# Editing a minibinder against NTF2-related export protein

The target is NTF2-related export protein from Boreoeutheria.

Target sequence: MAASVGFKTSVDQACRAAEEFVNIYYEIMDKRRRSLTRLYLDKAALIWNGNVVTGPEALTNFFEMLPSSEFQVNMLDCQPVHEQATQSQTTVLVVTSGTVKFEGNRKHYFNQSFLLTAQSTPDHTVWKIASDCFRFQDWATS

Starting binder: SEREREREEAKQILRIFLATIIFAFEQRLKQNGGKISSRIRRLFFQSIRNIIRQYIAVERRFQ

Predicted starting complex, target first:
Amino acid sequence: MAASVGFKTSVDQACRAAEEFVNIYYEIMDKRRRSLTRLYLDKAALIWNGNVVTGPEALTNFFEMLPSSEFQVNMLDCQPVHEQATQSQTTVLVVTSGTVKFEGNRKHYFNQSFLLTAQSTPDHTVWKIASDCFRFQDWATS
Amino acid sequence: SEREREREEAKQILRIFLATIIFAFEQRLKQNGGKISSRIRRLFFQSIRNIIRQYIAVERRFQ
């Protein structure tokens, strides 16, 4: 097995797909907020600035109560971190940082961490959020 | 106590995130022969800091 070449190519492909998913996440967050919960697994949990939100009803209510947002992702990296024995499901960590402006509030720096699942079928791959951790950073000193 | 259960569940999720981020950073180093750009290293550090701050906030919110 050409482990070094094959492994790096597989990791690069998974990360490209995960990056695309997360870019779509922020687009939906900004422009189609009501659809955002569809990206989460039913048992997914969100921890948002110390607030714990679990389940699709709670997530929908929480996201709809947030003001309109303008996200700008400045840094993103991802790493596959677990592969199920069936080989049809992969867990990918994505970490992001950047800025967000919620209507009526000042611009904030943020960090977010996602645990994503990727379930492959013969036709396509289904991406969902299993866990999500979001926090505003302190004000930048620059 | 519902609040205590929610707090403990959140803390467990955060412990899993912390372990996972540390594991991911180690895997990134291994894949790249010990070389990681300063931008990527800072992102992982900030992510670890984020998890720790969330843990503290969860403790305070449920007190």
């Amino acid at each position: 097995m050409a482990a070094s070449v094959g492994f790096k190519t597989s990791v690069d492909q998974a990360c490209r797909a995960a990056e695309e998913f997360v870019n779509i996440y922020y687009e939906i967050m900004d422009k189609r907020r009501r659809s955002l919960t569809r990206l989460y697994l039913d048992k997914a949990a969100l921890i948002w600035n110390g607030n714990v939100v679990t389940g699709p009803e709670a997530l929908t209510n929480f996201f709809e109560m947030l003001p309109s947002s303008e996200f700008q992702v400045n840094m993103l990296d991802c790493q596959p971190v677990h592969e199920q024995a069936t080989q049809s499901q992969t867990t990918v960590l994505v970490v992001t940082s950047g800025t967000v402006k919620f209507e009526g509030n000042r611009k904030h720096y943020f960090n977010q961490s996602f645990l994503l699942t990727a379930q492959s079928t013969p036709d396509h791959t289904v991406w969902k959020i299993a866990s999500d951790c979001f926090r505003f950073q302190d004000w930048a000193t620059s | 106590s519902e609040r205590e259960r929610e707090r403990e569940e959140a803390k467990q999720i955060l412990r899993i995130f912390l372990a996972t981020i540390i594991f991911a950073f180690e895997q990134r180093l291994k894949q790249n022969g010990g070389k990681i750009s300063s931008r990527i290293r800072r992102l992982f550090f900030q992510s670890i800091r984020n998890i720790i701050r969330q843990y503290i906030a969860v403790e305070r919110r449920f007190q």

All structures and binding effects described here are predicted by computation, not measured.

## Arg28 to Ala

Changing Arg28 to Ala, in the binder's first helix, is predicted to be very damaging. Arginine forms a salt bridge with the target's Asp77, which alanine's methyl group cannot replace, and the variant cannot be placed reliably on the target. The charge pair probably helps anchor the binder. Arg28 stays.

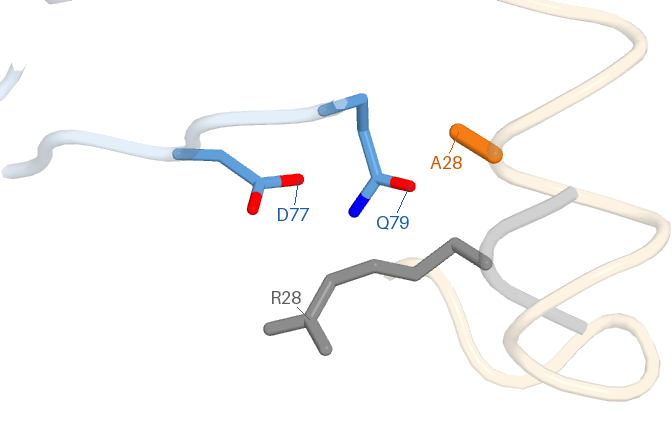
Arg28 to Ala near Asp77 and Gln79, with the old side chain gray, the new one orange and target residues blue. These views use one predicted model apiece and draw its polar contacts as dashes; the text goes by what most predictions agree on, which may be fewer bonds.

## Leu14 to Ile

With Leu14 to Ile, also in the first helix, the binder is predicted to bind far more weakly. Both side chains rest against the target's Ile47, though the binder's Ser47 loses touch with target Val95. These contacts hardly explain so large a drop; isoleucine's branch near the backbone may fit the helix or the surface poorly. Leucine is retained.

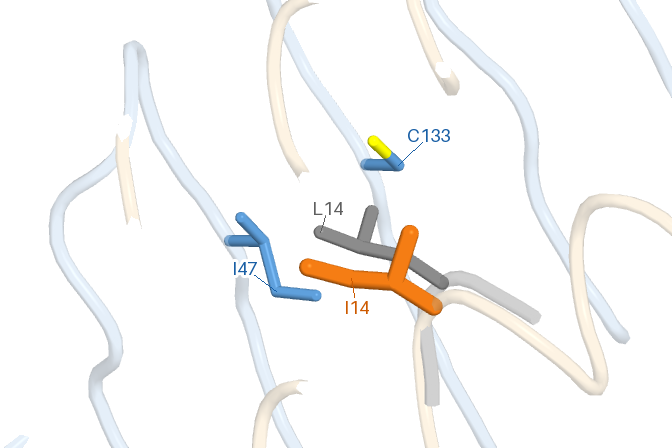
Leu14 to Ile beside target Ile47 and Cys133.

## Phe17 to His and Arg53 to Ser

Together, Phe17 to His in the first helix and Arg53 to Ser in the second outperform the parent sequence in silico. Histidine keeps phenylalanine's contacts with target strand residues Ser113 to Leu115 and Ser131 to Cys133, and adds hydrogen bonds to both serines. Ser53 still meets target Arg135 but gives up the salt bridge to target Asp138. A polar ring plausibly suits the serine-lined patch, although neither edit can be credited alone. Both enter the parent sequence.

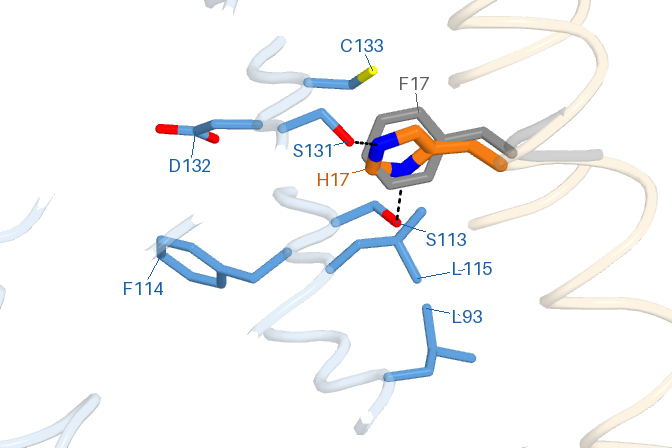
Phe17 to His among target Ser113, Leu115, Ser131 and Cys133.

## Phe44 to Arg

Phe44 to Arg, in the second helix, is far inferior by the score. Phenylalanine lies against target Asp77, and arginine makes a salt bridge with it. However, the binder moves on the target, its Ile13 leaves target Ile47, and its His17 loses the hydrogen bond to target Ser113. The new charge pair seems to cost a good fit elsewhere, and the edit is dropped.

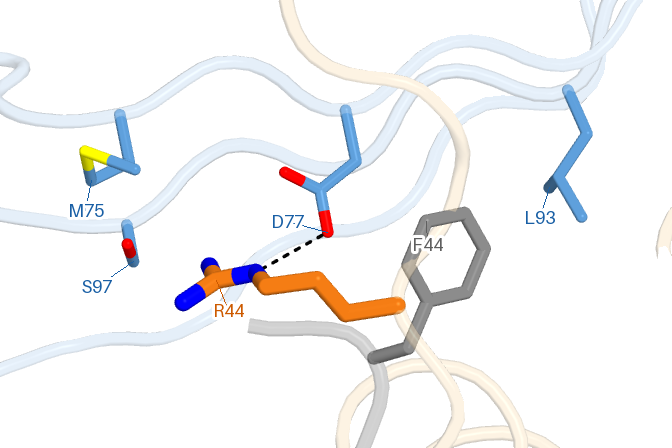
Phe44 to Arg near target Met75, Asp77 and Leu93.

## Gln46 to Asn

Shortening Gln46 to Asn in the second helix is predicted to be tolerated, with no clear gain. Glutamine only grazes the target's Ser97, Asn111 and Gln137, while asparagine meets its Trp139. Little appears to depend on this peripheral amide, and the parent sequence is unchanged.

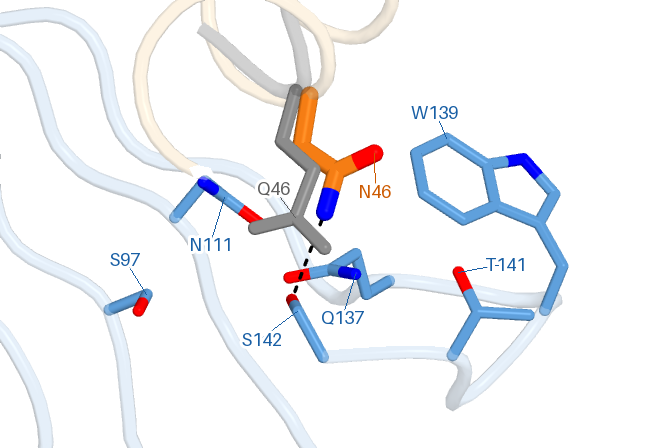
Gln46 to Asn near target Asn111, Gln137 and Trp139.

## His17 to Ser

The variant with His17 to Ser is predicted to bind more weakly. Histidine's broad contact and hydrogen bonds to the target's serines give way to faint contact with target Ser131 and Cys133. Polarity alone is evidently insufficient: this first-helix position probably needs a ring's bulk to reach the strands. His17 remains.

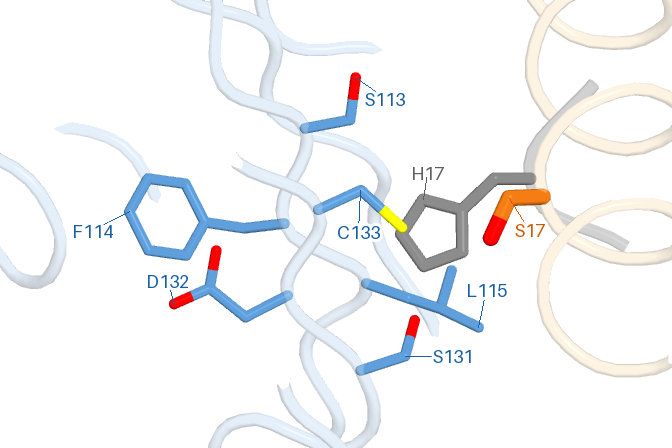
His17 to Ser opposite target Ser113, Ser131 and Cys133.

## Phe23 to Leu and Leu43 to Met

Pairing Phe23 to Leu in the first helix with Leu43 to Met in the second leaves predicted binding about the same. Leu23 keeps the contact with target Val81. Met43 covers target Met75, Leu76, Asp77 and Val95 as leucine does, but misses Thr96. Both edits preserve nonpolar character, which may explain the tolerance. Neither is carried forward.

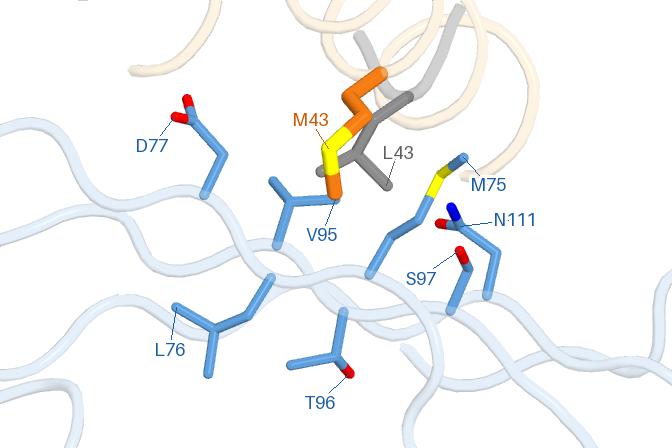
Leu43 to Met against target Met75, Leu76, Asp77 and Val95.

## Leu43 to Tyr

Leu43 to Tyr underperforms badly in silico. Tyrosine gains a hydrogen bond to the backbone of target Val95 but loses leucine's contacts with target Leu76 and Thr96. The binder's neighbouring Ile40 and Phe44 also leave target Asp77. Since flexible methionine is accommodated, the large, rigid ring may keep the second helix from seating properly. The parent sequence keeps leucine.

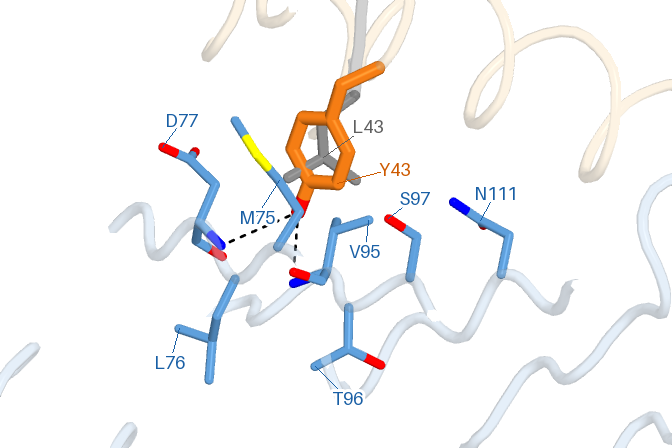
Leu43 to Tyr near target Met75, Asp77 and Val95.

## Ile13 to Tyr and Leu14 to Lys

Combining Ile13 to Tyr and Leu14 to Lys in the first helix is predicted to be severely damaging. Both original residues lean on target Ile47. Tyr13 moves to target Ala45, Val52 and Thr54, while Lys14 stays by Ile47 and hydrogen-bonds to the backbone of target Gly50. Disturbing this nonpolar cluster and adding a charge may be costly, but the edits' effects cannot be separated. Both are discarded.

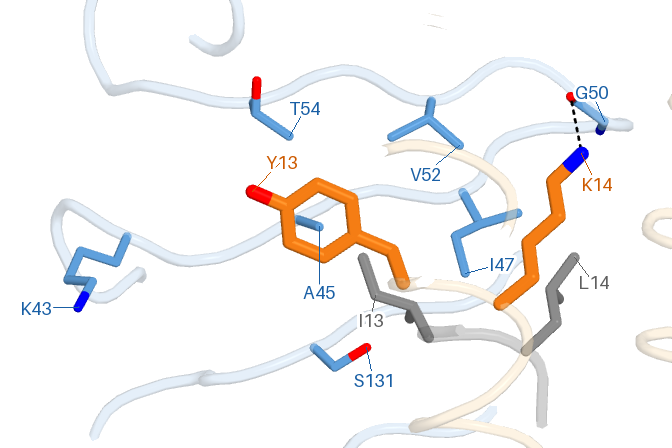
Ile13 to Tyr and Leu14 to Lys around target Ile47, Gly50 and Val52.

## Leu14 to Gln

Leu14 to Gln is predicted to bind much more weakly. A polar amide replaces the hydrocarbon facing target Ile47, and no dependable binding arrangement emerges. Taken with the isoleucine result, this suggests that both leucine's shape and its nonpolar character matter, so it stays.

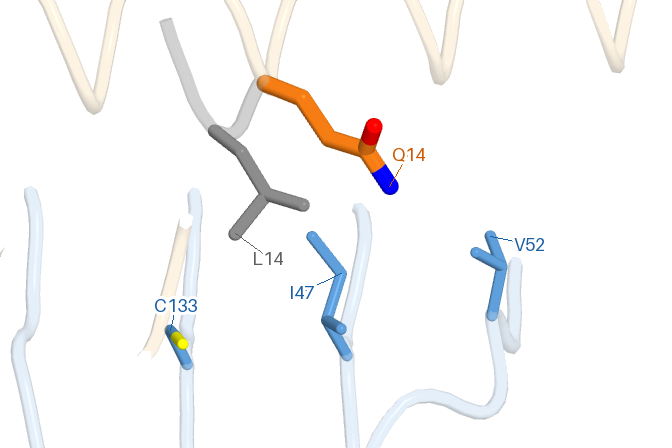
Leu14 to Gln near target Ile47, Val52 and Cys133.

## Asn50 to Ala

Trimming Asn50 to Ala in the second helix is predicted to be advantageous. Asparagine hydrogen-bonds to target Asn111; alanine cannot, yet still touches Asn111 and Arg135. Nearby, binder Ser53 gains a hydrogen bond to target Arg135, and binder Gln54 regains one to the backbone of target Ile47. A small, helix-favoring residue may let these neighbours settle better. Ala50 joins the parent sequence.

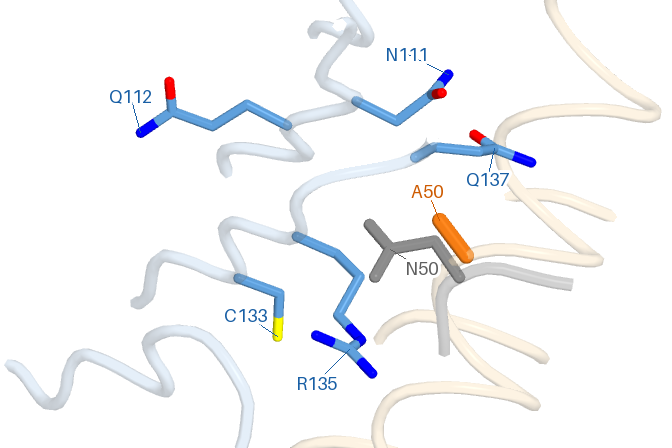
Asn50 to Ala beside target Asn111 and Arg135.

## Gln46 to Asp

By the score, Gln46 to Asp is level with the parent sequence. Aspartate, like glutamine, only brushes target Asn111 and Gln137, and its charge finds no salt-bridge partner. This again suggests an undemanding position. Glutamine is kept.

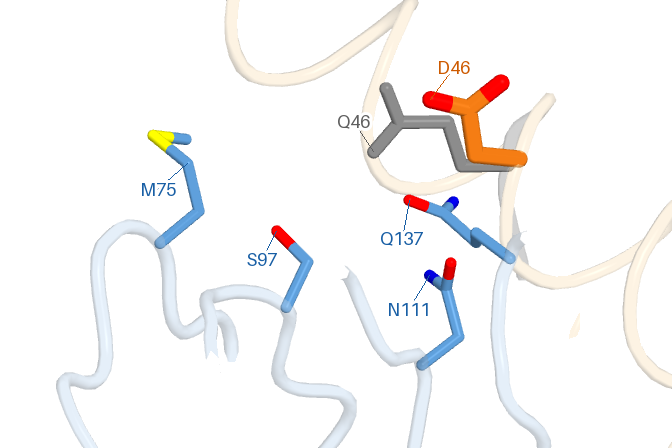
Gln46 to Asp near target Asn111 and Gln137.

## Arg49 to His

Arg49 to His makes no clear difference in silico. Either side chain at this second-helix position just skims target Gln137, so arginine's length and charge appear dispensable. New hydrogen bonds from the binder's Gln46 and Ser47 bring no evident benefit, and the edit is not adopted.

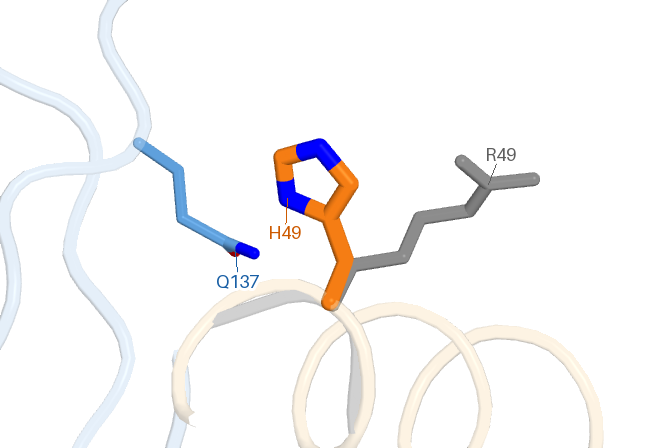
Arg49 to His beside target Gln137.

## Arg39 to Lys

Swapping Arg39 to Lys in the second helix is predicted to be tolerated. Lysine keeps the contact with target Met75 but loses arginine's hydrogen bond to the backbone of target Asn74. That bond seems to contribute little, perhaps because water can replace it. The parent sequence stands.

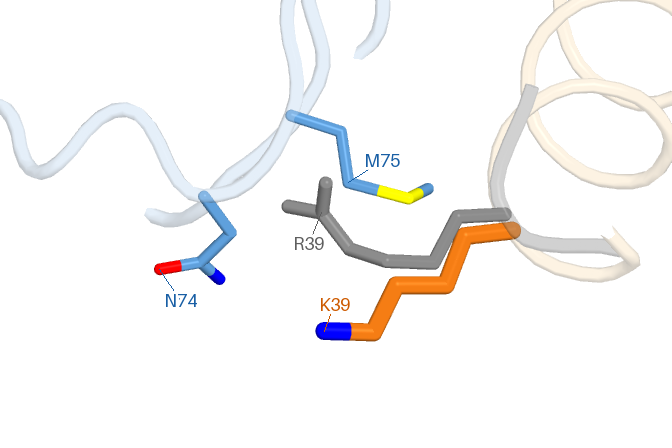
Arg39 to Lys near target Asn74 and Met75.

## Glu6 to Ile and Glu9 to Met

Glu6 to Ile and Glu9 to Met, early in the first helix, together perform much like the parent sequence in silico. Glu6 has no lasting target contact, and Glu9 scarcely reaches target Thr54. Ile6 now meets target Val52, and Met9 rests on Thr54. Extra nonpolar contact at this edge seems to add little, and neither edit is kept.

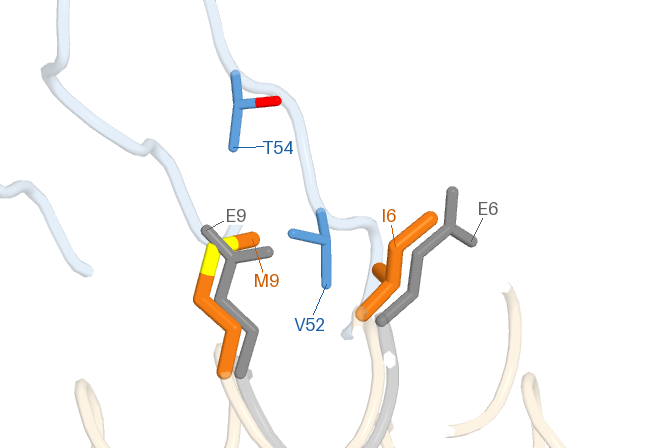
Glu6 to Ile and Glu9 to Met near target Val52 and Thr54.

## Ala57 to Pro

Ala57 to Pro, late in the second helix, is inferior by the score. Alanine lightly touches target Asn49, Gly50 and Arg135, whereas proline holds no stable contact. Binder Gln54 also loses its hydrogen bond to the backbone of target Ile47, and binder Val58 leaves target Gly50. Proline lacks the backbone NH a helix relies on and probably distorts this stretch. Alanine remains.

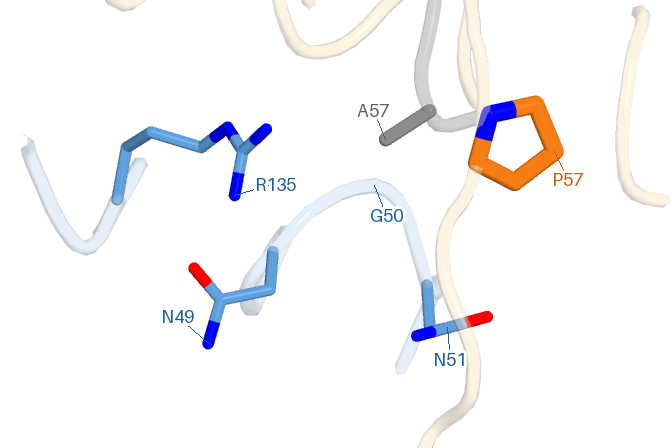
Ala57 to Pro near target Asn49, Gly50 and Arg135.

## Ile16 to Leu

Predicted binding is essentially unchanged by Ile16 to Leu in the first helix. Leucine makes fuller contact with target Leu115, which isoleucine only grazes. Either nonpolar shape seems acceptable here, and the parent sequence keeps isoleucine.

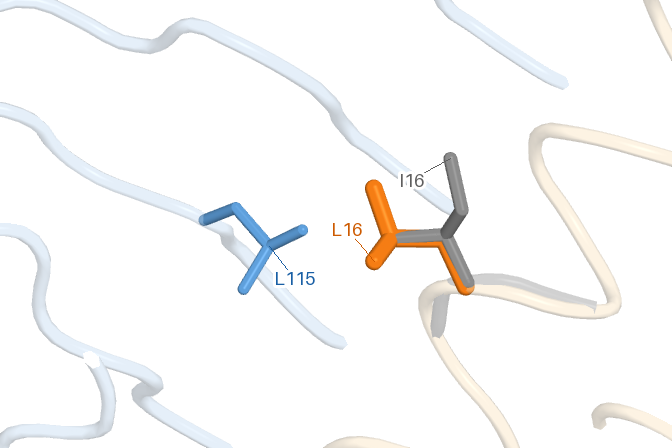
Ile16 to Leu beside target Leu115.

## Arg61 to Lys

Arg61 to Lys, near the end of the second helix, is predicted to bind about as tightly as the parent sequence. Both residues lie along target Gly50 and Asn51 and hydrogen-bond to Asn51; lysine also bonds to the backbone of target Asn49. Either long hydrogen-bond donor appears to serve, and arginine is retained.

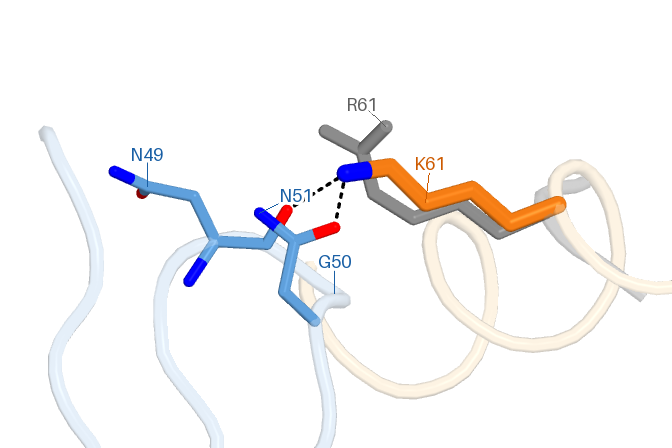
Arg61 to Lys along target Asn49, Gly50 and Asn51.

## Arg42 to Tyr

Arg42 to Tyr in the second helix is predicted to be neutral. The ring lies against target Met75, which arginine hardly reaches. Aromatic rings often pair well with methionine, but this contact yields no clear advantage, and the edit is left out.

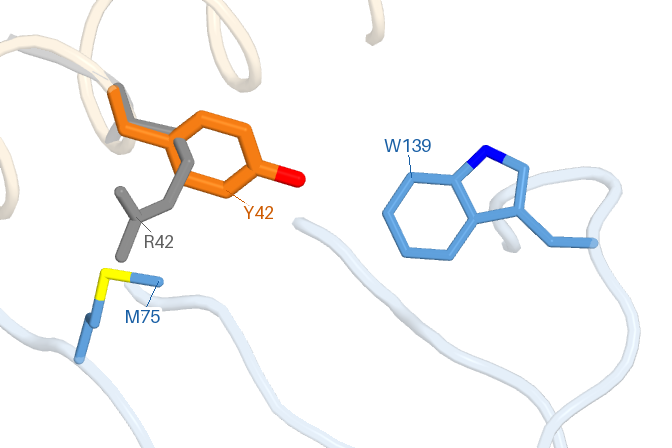
Arg42 to Tyr near target Met75 and Trp139.

## The resulting design

The best design carries Phe17 to His, Arg53 to Ser and Asn50 to Ala. It is predicted to bind far more tightly than the starting binder, with a confidently modelled interface.

Final binder: SEREREREEAKQILRIHLATIIFAFEQRLKQNGGKISSRIRRLFFQSIRAIISQYIAVERRFQ

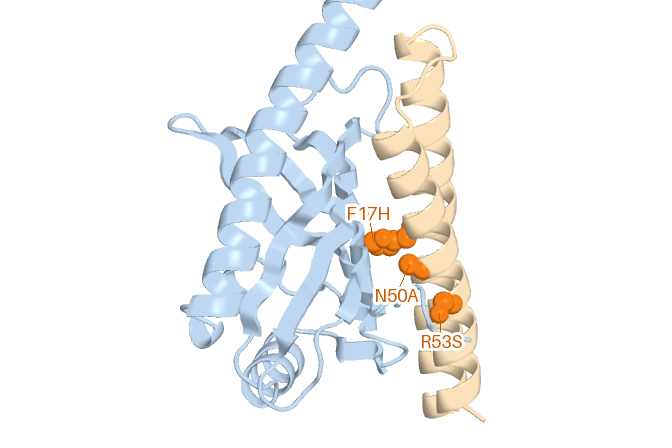
The final complex, with the target pale blue, the binder pale orange and side chains that differ from the start as orange spheres.

## What this target wants from a binder

The predictions favor two helices laid across the target's strands. On the first, they favor leucine at binder position 14 against target Ile47, arginine at 28 paired with target Asp77, and a ring at 17. Histidine there reaches target Ser113 and Ser131, though its gain is seen only together with Ser53.

On the second helix, they favor leucine or a similarly flexible nonpolar residue at 43, over target Met75 and Val95, along with phenylalanine at 44 and a small alanine at 50. The binder's Gln54, never edited, is modelled bonding to the target backbone at Ile47, Gly50 and Phe134. Binder positions 6, 9, 16, 23, 39, 42, 46, 49 and 61 accept the substitutions tried without clear gain.

The predictions argue against replacing Leu14 or Arg28, and against serine at 17, tyrosine at 43, arginine at 44 and proline at 57. They favor preserving the overall fit, since a new hydrogen bond or salt bridge can come with weaker predicted binding when neighbouring contacts are lost.